Client: The target is an HTH cro/C1-type domain-containing protein from Paenibacillaceae: MKRVDLAKIKLLRKNKNISLDEMARKVGYESPNGYYYLEIGRGRFPAETLAKVADVLETPIEELFFEDEVTEMAICVLAGKNTPMRQVNKQIER

The starting nanobody is: QVQLQESGGGLVQAGGSLRLSCAASEHIFSSYAMGWFRQAPGKEREFVAAILSSGGSTYYADSVKGRFTISRDNAKRTQYLQMSSLKPEDTAVYYCAAFRARKGSGLIQLQIYWGQGTQVTVSS

Consultant: Every structure and outcome here is a computational prediction, unconfirmed by experiment.

Client: Numbering sequentially along each chain, what comes of editing the binder's arginine 102 to valine, isoleucine 108 to glycine and tyrosine 113 to leucine?

Consultant: Computed binding goes down, so the start remains the baseline. These CDR3 edits leave no reliable pose. Glycine removes a side chain that rests against target Val70 and Met73, a plausible cost, though no edit is isolated.

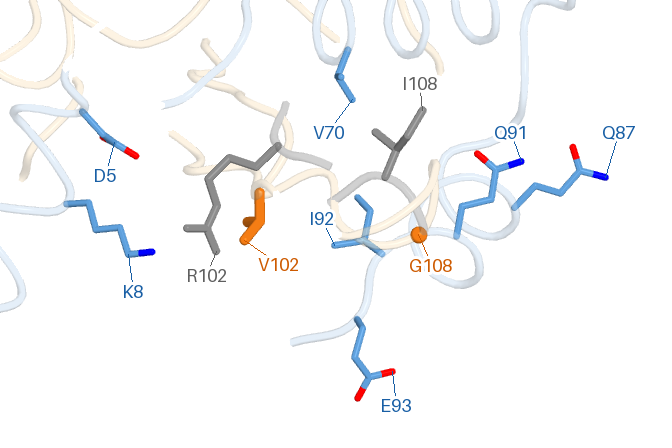
Isoleucine 108 to glycine and arginine 102 to valine, old side chains gray and new orange, with target residues including Lys8 and Val70 in blue. Only one of the repeated predictions is pictured each time, with dashes for its possible hydrogen bonds; the text follows the consensus of the predictions, so the two can differ.

Client: And glutamine 111 to glutamate?

Consultant: Predicted binding is essentially unchanged, and the baseline stays. In CDR3, Gln111 only grazes target Gln91 and Glu93, and the glutamate finds no lasting partner.

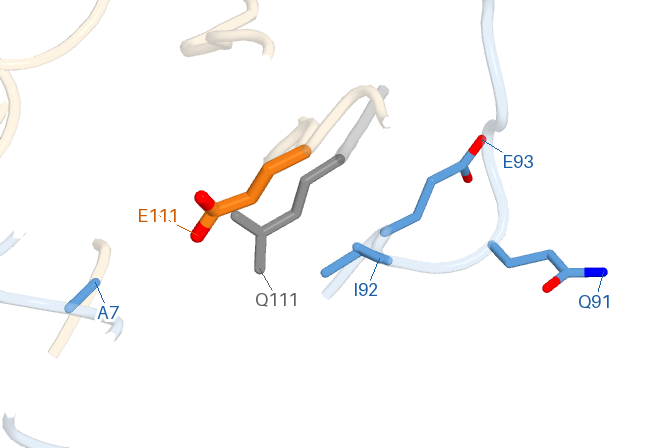
Glutamine 111 to glutamate, with target Gln91 and Glu93.

Client: What about serine 54 to isoleucine, alanine 101 to glycine and isoleucine 108 to proline?

Consultant: The set is predicted to diminish binding. Ser54 hydrogen-bonds to target Asp68, while Ala101 and Ile108 lean on target Val70. Glycine and proline may also reshape CDR3, but the new pose is uncertain.

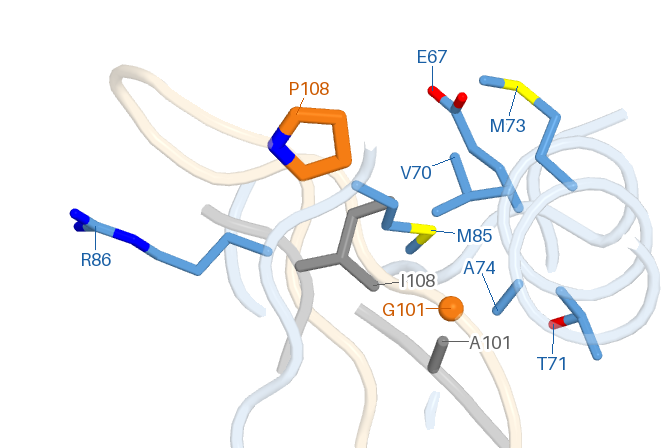
Isoleucine 108 to proline and alanine 101 to glycine, with target Val70, Thr71 and Met73.

Client: And serine 54 to valine alone?

Consultant: Computed binding holds about level, and the edit is dropped. Valine lacks the hydroxyl that reaches target Asp68, so this CDR2 bond may be dispensable, although no dependable pose confirms that.

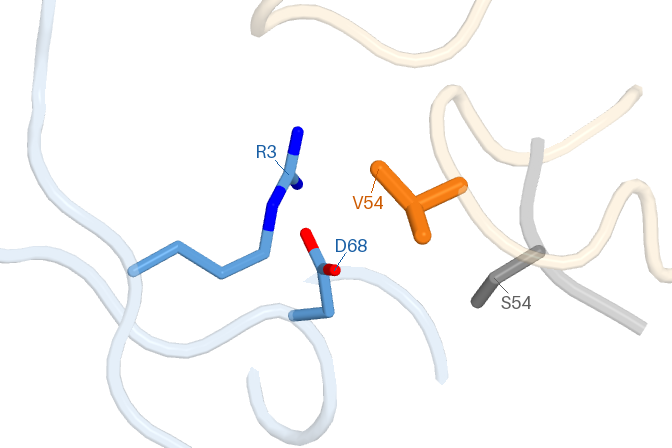
Serine 54 to valine, with target Arg3 and Asp68.

Client: How do glycine 106 to tryptophan, leucine 110 to alanine and tyrosine 113 to tryptophan fare?

Consultant: This variant is predicted to bind more weakly. Alanine shortens a side chain touching target Val88, while the tryptophans add bulk where contact is scant. Without a settled pose, the cause stays open.

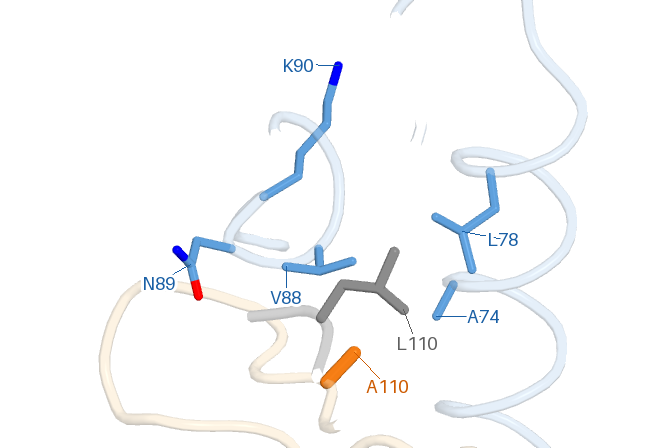
Leucine 110 to alanine, with target Ala74, Leu78 and Val88.

Client: What does tyrosine 32 to serine do?

Consultant: It is predicted to boost binding and becomes the baseline. In CDR1, Tyr32 only brushes target Ala7, and serine has no steady partner, so the benefit seems indirect. Ile28 now meets target Ala7, Arg100 settles against target Asp5, and Ala101 gains a backbone hydrogen bond with target Glu67, while Ser30 loses its bond to target Arg3. Removing the ring perhaps lets the loops seat better.

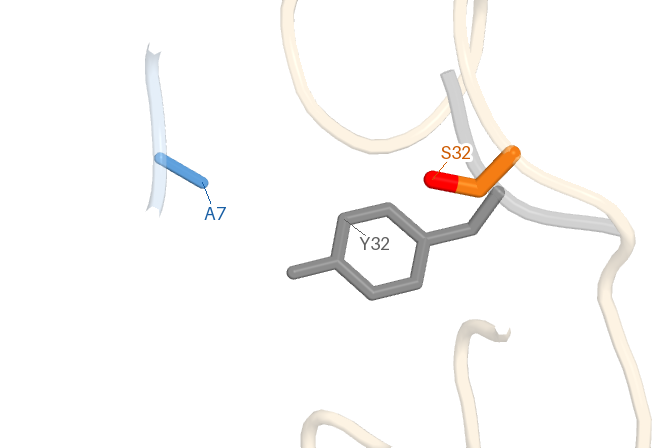
Tyrosine 32 to serine, with target Ala7.

Client: What of serine 30 to threonine, serine 31 to phenylalanine and isoleucine 108 to valine?

Consultant: Computed binding goes down sharply, with no trustworthy pose. Phenylalanine might crowd target Phe66, where Ser31 sits, and valine offers target Val70 and Met73 less surface. Their effects cannot be separated.

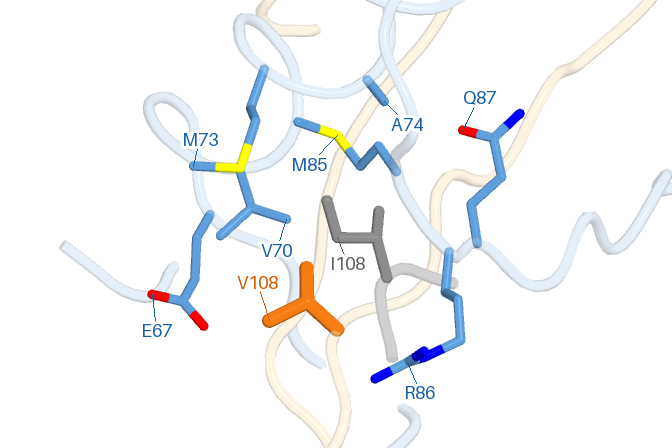
Isoleucine 108 to valine, overlaid on the earlier pose, with target Val70 and Met73.

Client: And tyrosine 113 to arginine?

Consultant: It is predicted to diminish binding greatly. In this baseline, Tyr113 lies against target Ala7 and hydrogen-bonds to target Asp5 and the Lys8 backbone. The variant's placement is unclear, but a flexible cation probably cannot replace that rigid ring and its hydroxyl.

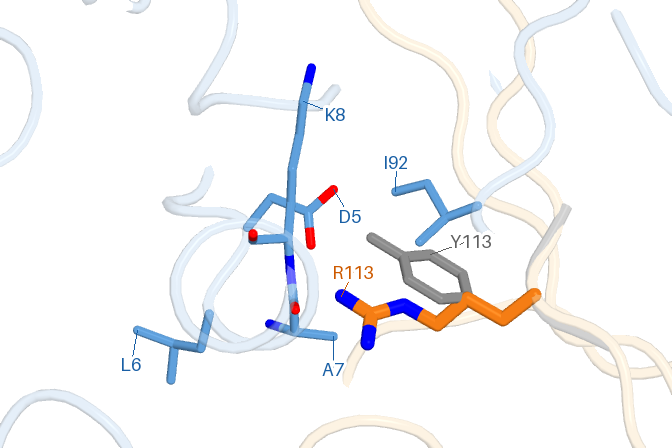
Tyrosine 113 to arginine, overlaid on the earlier pose, with target Asp5, Ala7 and Lys8.

Client: How about tyrosine 59 to lysine?

Consultant: The design is predicted to bind far more weakly and has no clear pose. Tyr59, in CDR2, hydrogen-bonds to target Glu72 and covers Ile75 and Cys76 on the same helix. Lysine could complement the acid but presumably covers the nonpolar patch poorly.

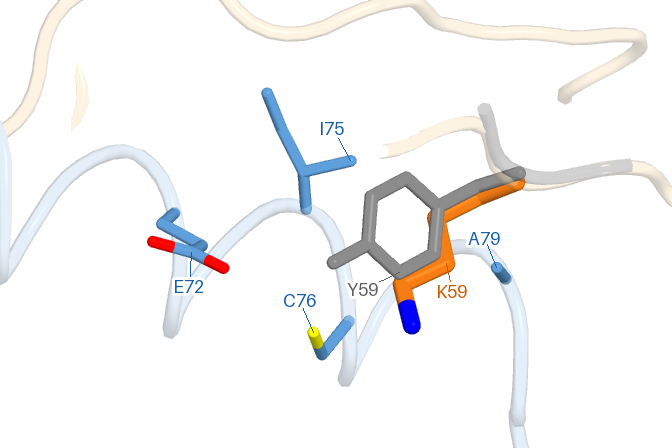
Tyrosine 59 to lysine, overlaid on the earlier pose, with target Glu72, Ile75 and Cys76.

Client: What follows from alanine 50 to isoleucine, arginine 100 to lysine and leucine 110 to threonine?

Consultant: Computed binding goes down steeply. Ala50 fits against target Ile75, Arg100 forms a salt bridge with target Asp5, and Leu110 contacts target Ala74 and Leu78. Crowding, altered charge geometry or lost hydrophobic contact could each contribute; the pose is unresolved.

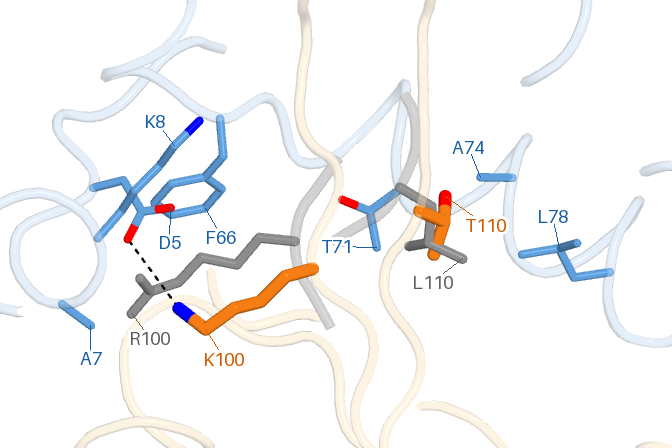
Leucine 110 to threonine and arginine 100 to lysine, with target Asp5, Ala74 and Leu78.

Client: And arginine 102 to threonine?

Consultant: Predicted binding hardly moves, so arginine stays. It pairs with target Glu63 but sits near the like-charged target Lys8, whereas threonine only skims the surface. Losing an attraction and a repulsion together may even out.

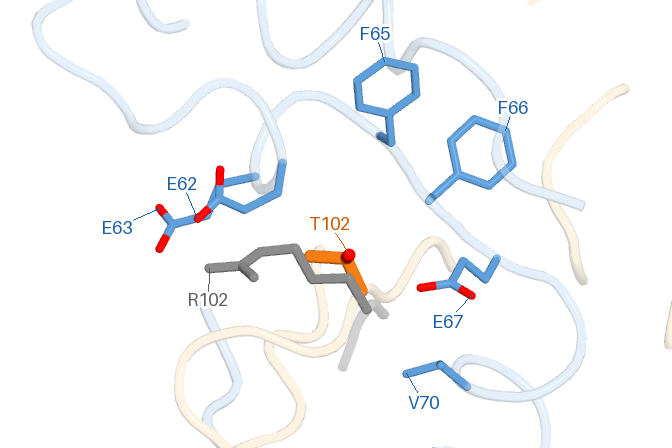
Arginine 102 to threonine, with target Glu62, Glu63 and Phe66.

Client: What about tyrosine 59 to phenylalanine?

Consultant: Computed binding is about the same, and the baseline keeps tyrosine. The hydrogen bond to target Glu72 disappears, but the ring still covers target Ile75 and Cys76 and reaches Ala79. That suggests the ring matters more than the hydroxyl.

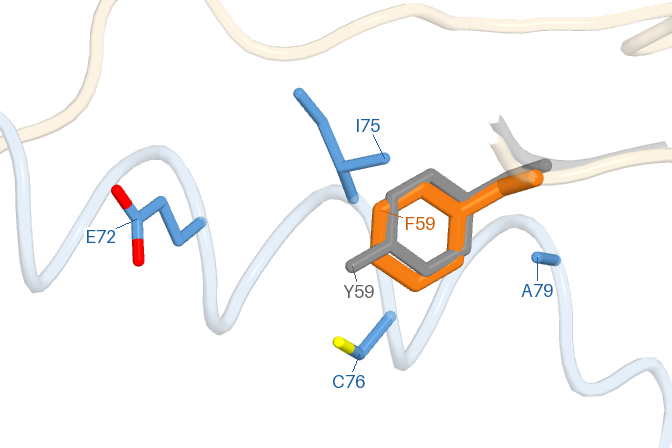
Tyrosine 59 to phenylalanine, with target Glu72, Ile75, Cys76 and Ala79.

Client: How do leucine 52 to tyrosine, isoleucine 108 to tyrosine and isoleucine 112 to lysine fare?

Consultant: Together they are predicted to diminish binding severely, leaving no credible pose. Rings may be too large where Leu52 meets target Glu72 and Ile108 meets target Val70 and Met73. The new lysine could also repel target Lys90.

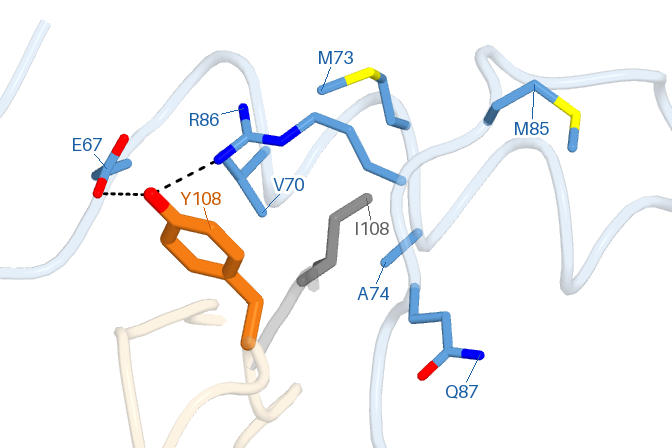
Isoleucine 108 to tyrosine, with target Val70, Met73 and Met85.

Client: And leucine 52 to serine, serine 53 to arginine and glutamine 111 to glutamate?

Consultant: This design is predicted to bind more tightly, and all three edits enter the baseline. Ser52 keeps the contact with target Glu72. Arg53 forms a salt bridge with target Asp68, where serine had no stable partner. Glu111 turns glancing contacts into salt bridges with target Lys8 and Lys90 and a backbone bond with target Val88.

These gains apparently outweigh having Arg53 near target Arg3 and Glu111 near target Asp5. Glu111 alone is neutral in an earlier trial, on a different baseline, so no single edit earns the credit.

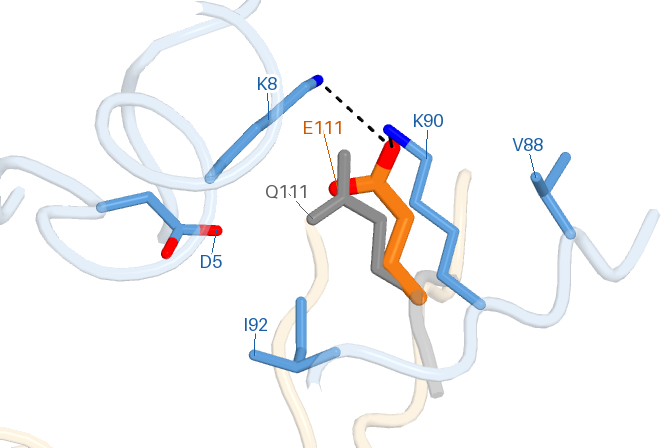
Glutamine 111 to glutamate, with target Asp5, Lys8, Val88 and Lys90.

Client: What does arginine 102 to tyrosine do?

Consultant: It leaves computed binding much as it is and is not kept. Tyrosine still touches target Glu63, giving up both that salt bridge and the repulsion from target Lys8. As with threonine, the position looks tolerant.

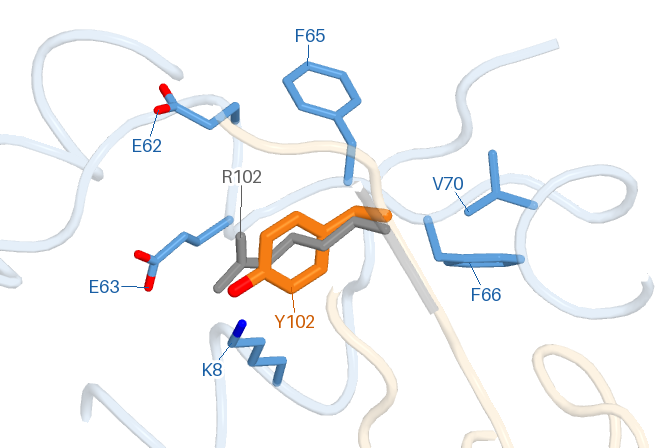
Arginine 102 to tyrosine, with target Lys8 and Glu63.

Client: And alanine 101 to lysine?

Consultant: Computed binding goes down heavily. Ala101 nestles against target Val70 and Thr71, its backbone bonded to target Glu67 and Thr71. No firm pose emerges, but such close approach probably leaves no room for lysine.

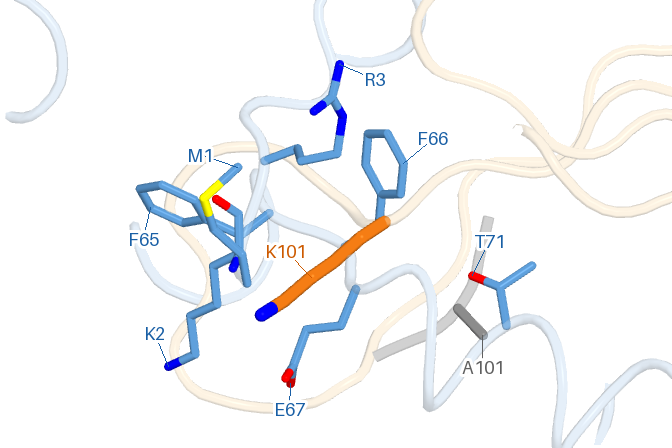
Alanine 101 to lysine, overlaid on the earlier pose, with target Phe66, Glu67 and Thr71.

Client: How about tyrosine 59 to methionine?

Consultant: The variant is predicted to bind much more weakly, and its pose is doubtful. With phenylalanine tolerated and both lysine and methionine costly, target Ile75 and Cys76 seem to call for a flat aromatic face rather than just a hydrophobic chain.

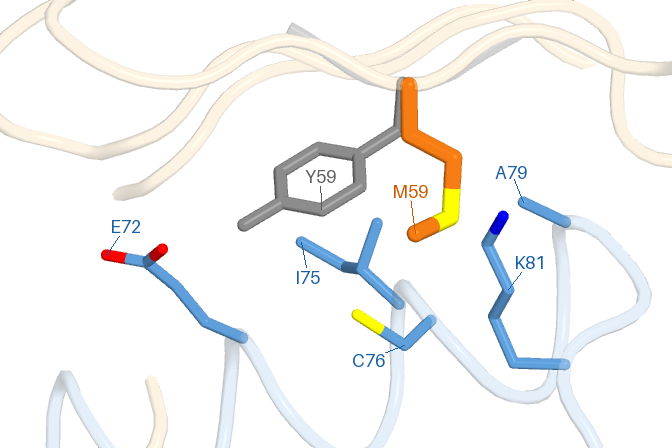
Tyrosine 59 to methionine, overlaid on the earlier pose, with target Glu72, Ile75 and Cys76.

Client: What of leucine 110 to histidine?

Consultant: It is predicted to diminish binding drastically. Leu110 sits among target Ala74, Leu78 and Met85, with a backbone bond to target Val88. A polar ring likely suits that greasy patch badly, though there is no reliable pose to inspect.

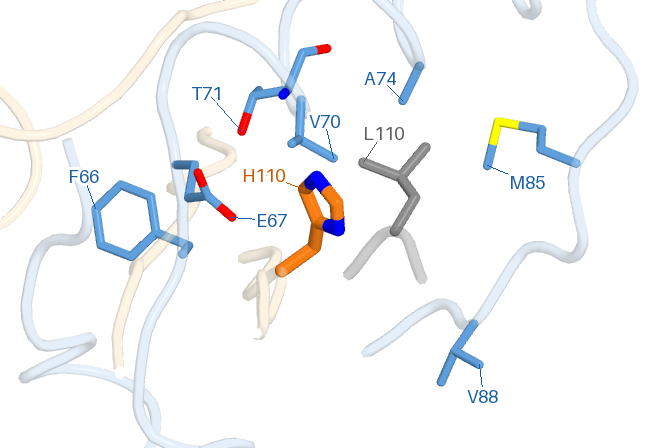
Leucine 110 to histidine, overlaid on the earlier pose, with target Ala74, Met85 and Val88.

Client: And phenylalanine 29 to leucine?

Consultant: Computed binding goes up greatly, making this the baseline. Direct contacts do not explain it: Phe29 has no steady partner, and leucine merely grazes target Ala7. Nearby, however, Val2 meets target Lys10, Glu26 forms a salt bridge with that lysine, and Ile28 reaches target Leu6. The smaller residue may let CDR1 settle closer. Some contacts go, including the salt bridge from Glu111 to target Lys90.

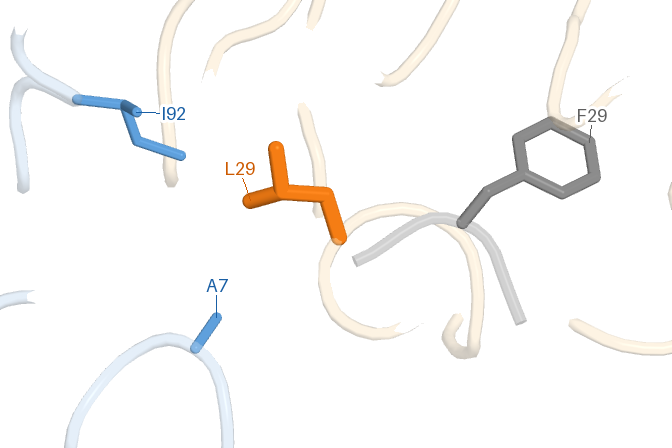
Phenylalanine 29 to leucine, the old binder overlaid on the new pose, with target Ala7 and Ile92.

Client: Which design is best overall?

Consultant: The one carrying Leu29, Ser32, Ser52, Arg53 and Glu111. It is predicted to bind far more tightly than the start, with a confidently modelled interface: QVQLQESGGGLVQAGGSLRLSCAASEHILSSSAMGWFRQAPGKEREFVAAISRSGGSTYYADSVKGRFTISRDNAKRTQYLQMSSLKPEDTAVYYCAAFRARKGSGLIQLEIYWGQGTQVTVSS

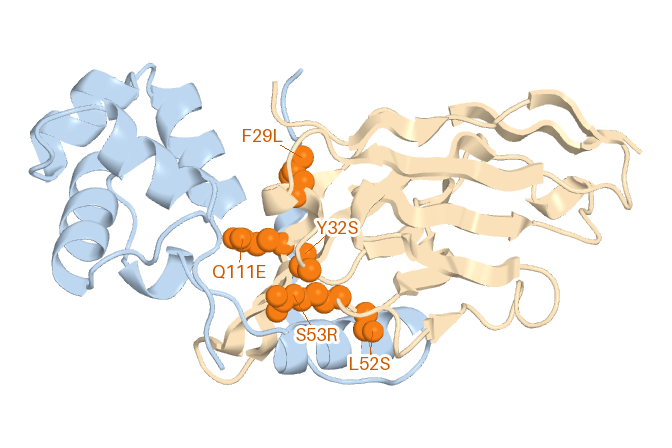
The final complex, target pale blue and binder pale orange, with side chains that differ from the start as orange spheres.

Client: What does this target want from a binder?

Consultant: The predictions favor nonpolar cover along the target helix from Val70 to Ala79: an aromatic ring at binder position 59, a small residue at 101 and an aliphatic one at 110, supported by Phe37, Phe47, Phe99 and Ile108. Around target Asp5 and Ala7, they favor keeping Tyr113 and probably Arg100. Charge pairs complete the interface, with Glu26, Arg53 and Glu111 facing target Lys10, Asp68 and Lys8.

Smaller side chains at binder positions 29 and 32 appear to help indirectly, and 102 tolerates variety. The predictions argue against losing the ring at 59, putting long charged side chains at 101 or 113, or making 110 polar. Every variant altering Ile108 also fares worse, though always alongside other edits.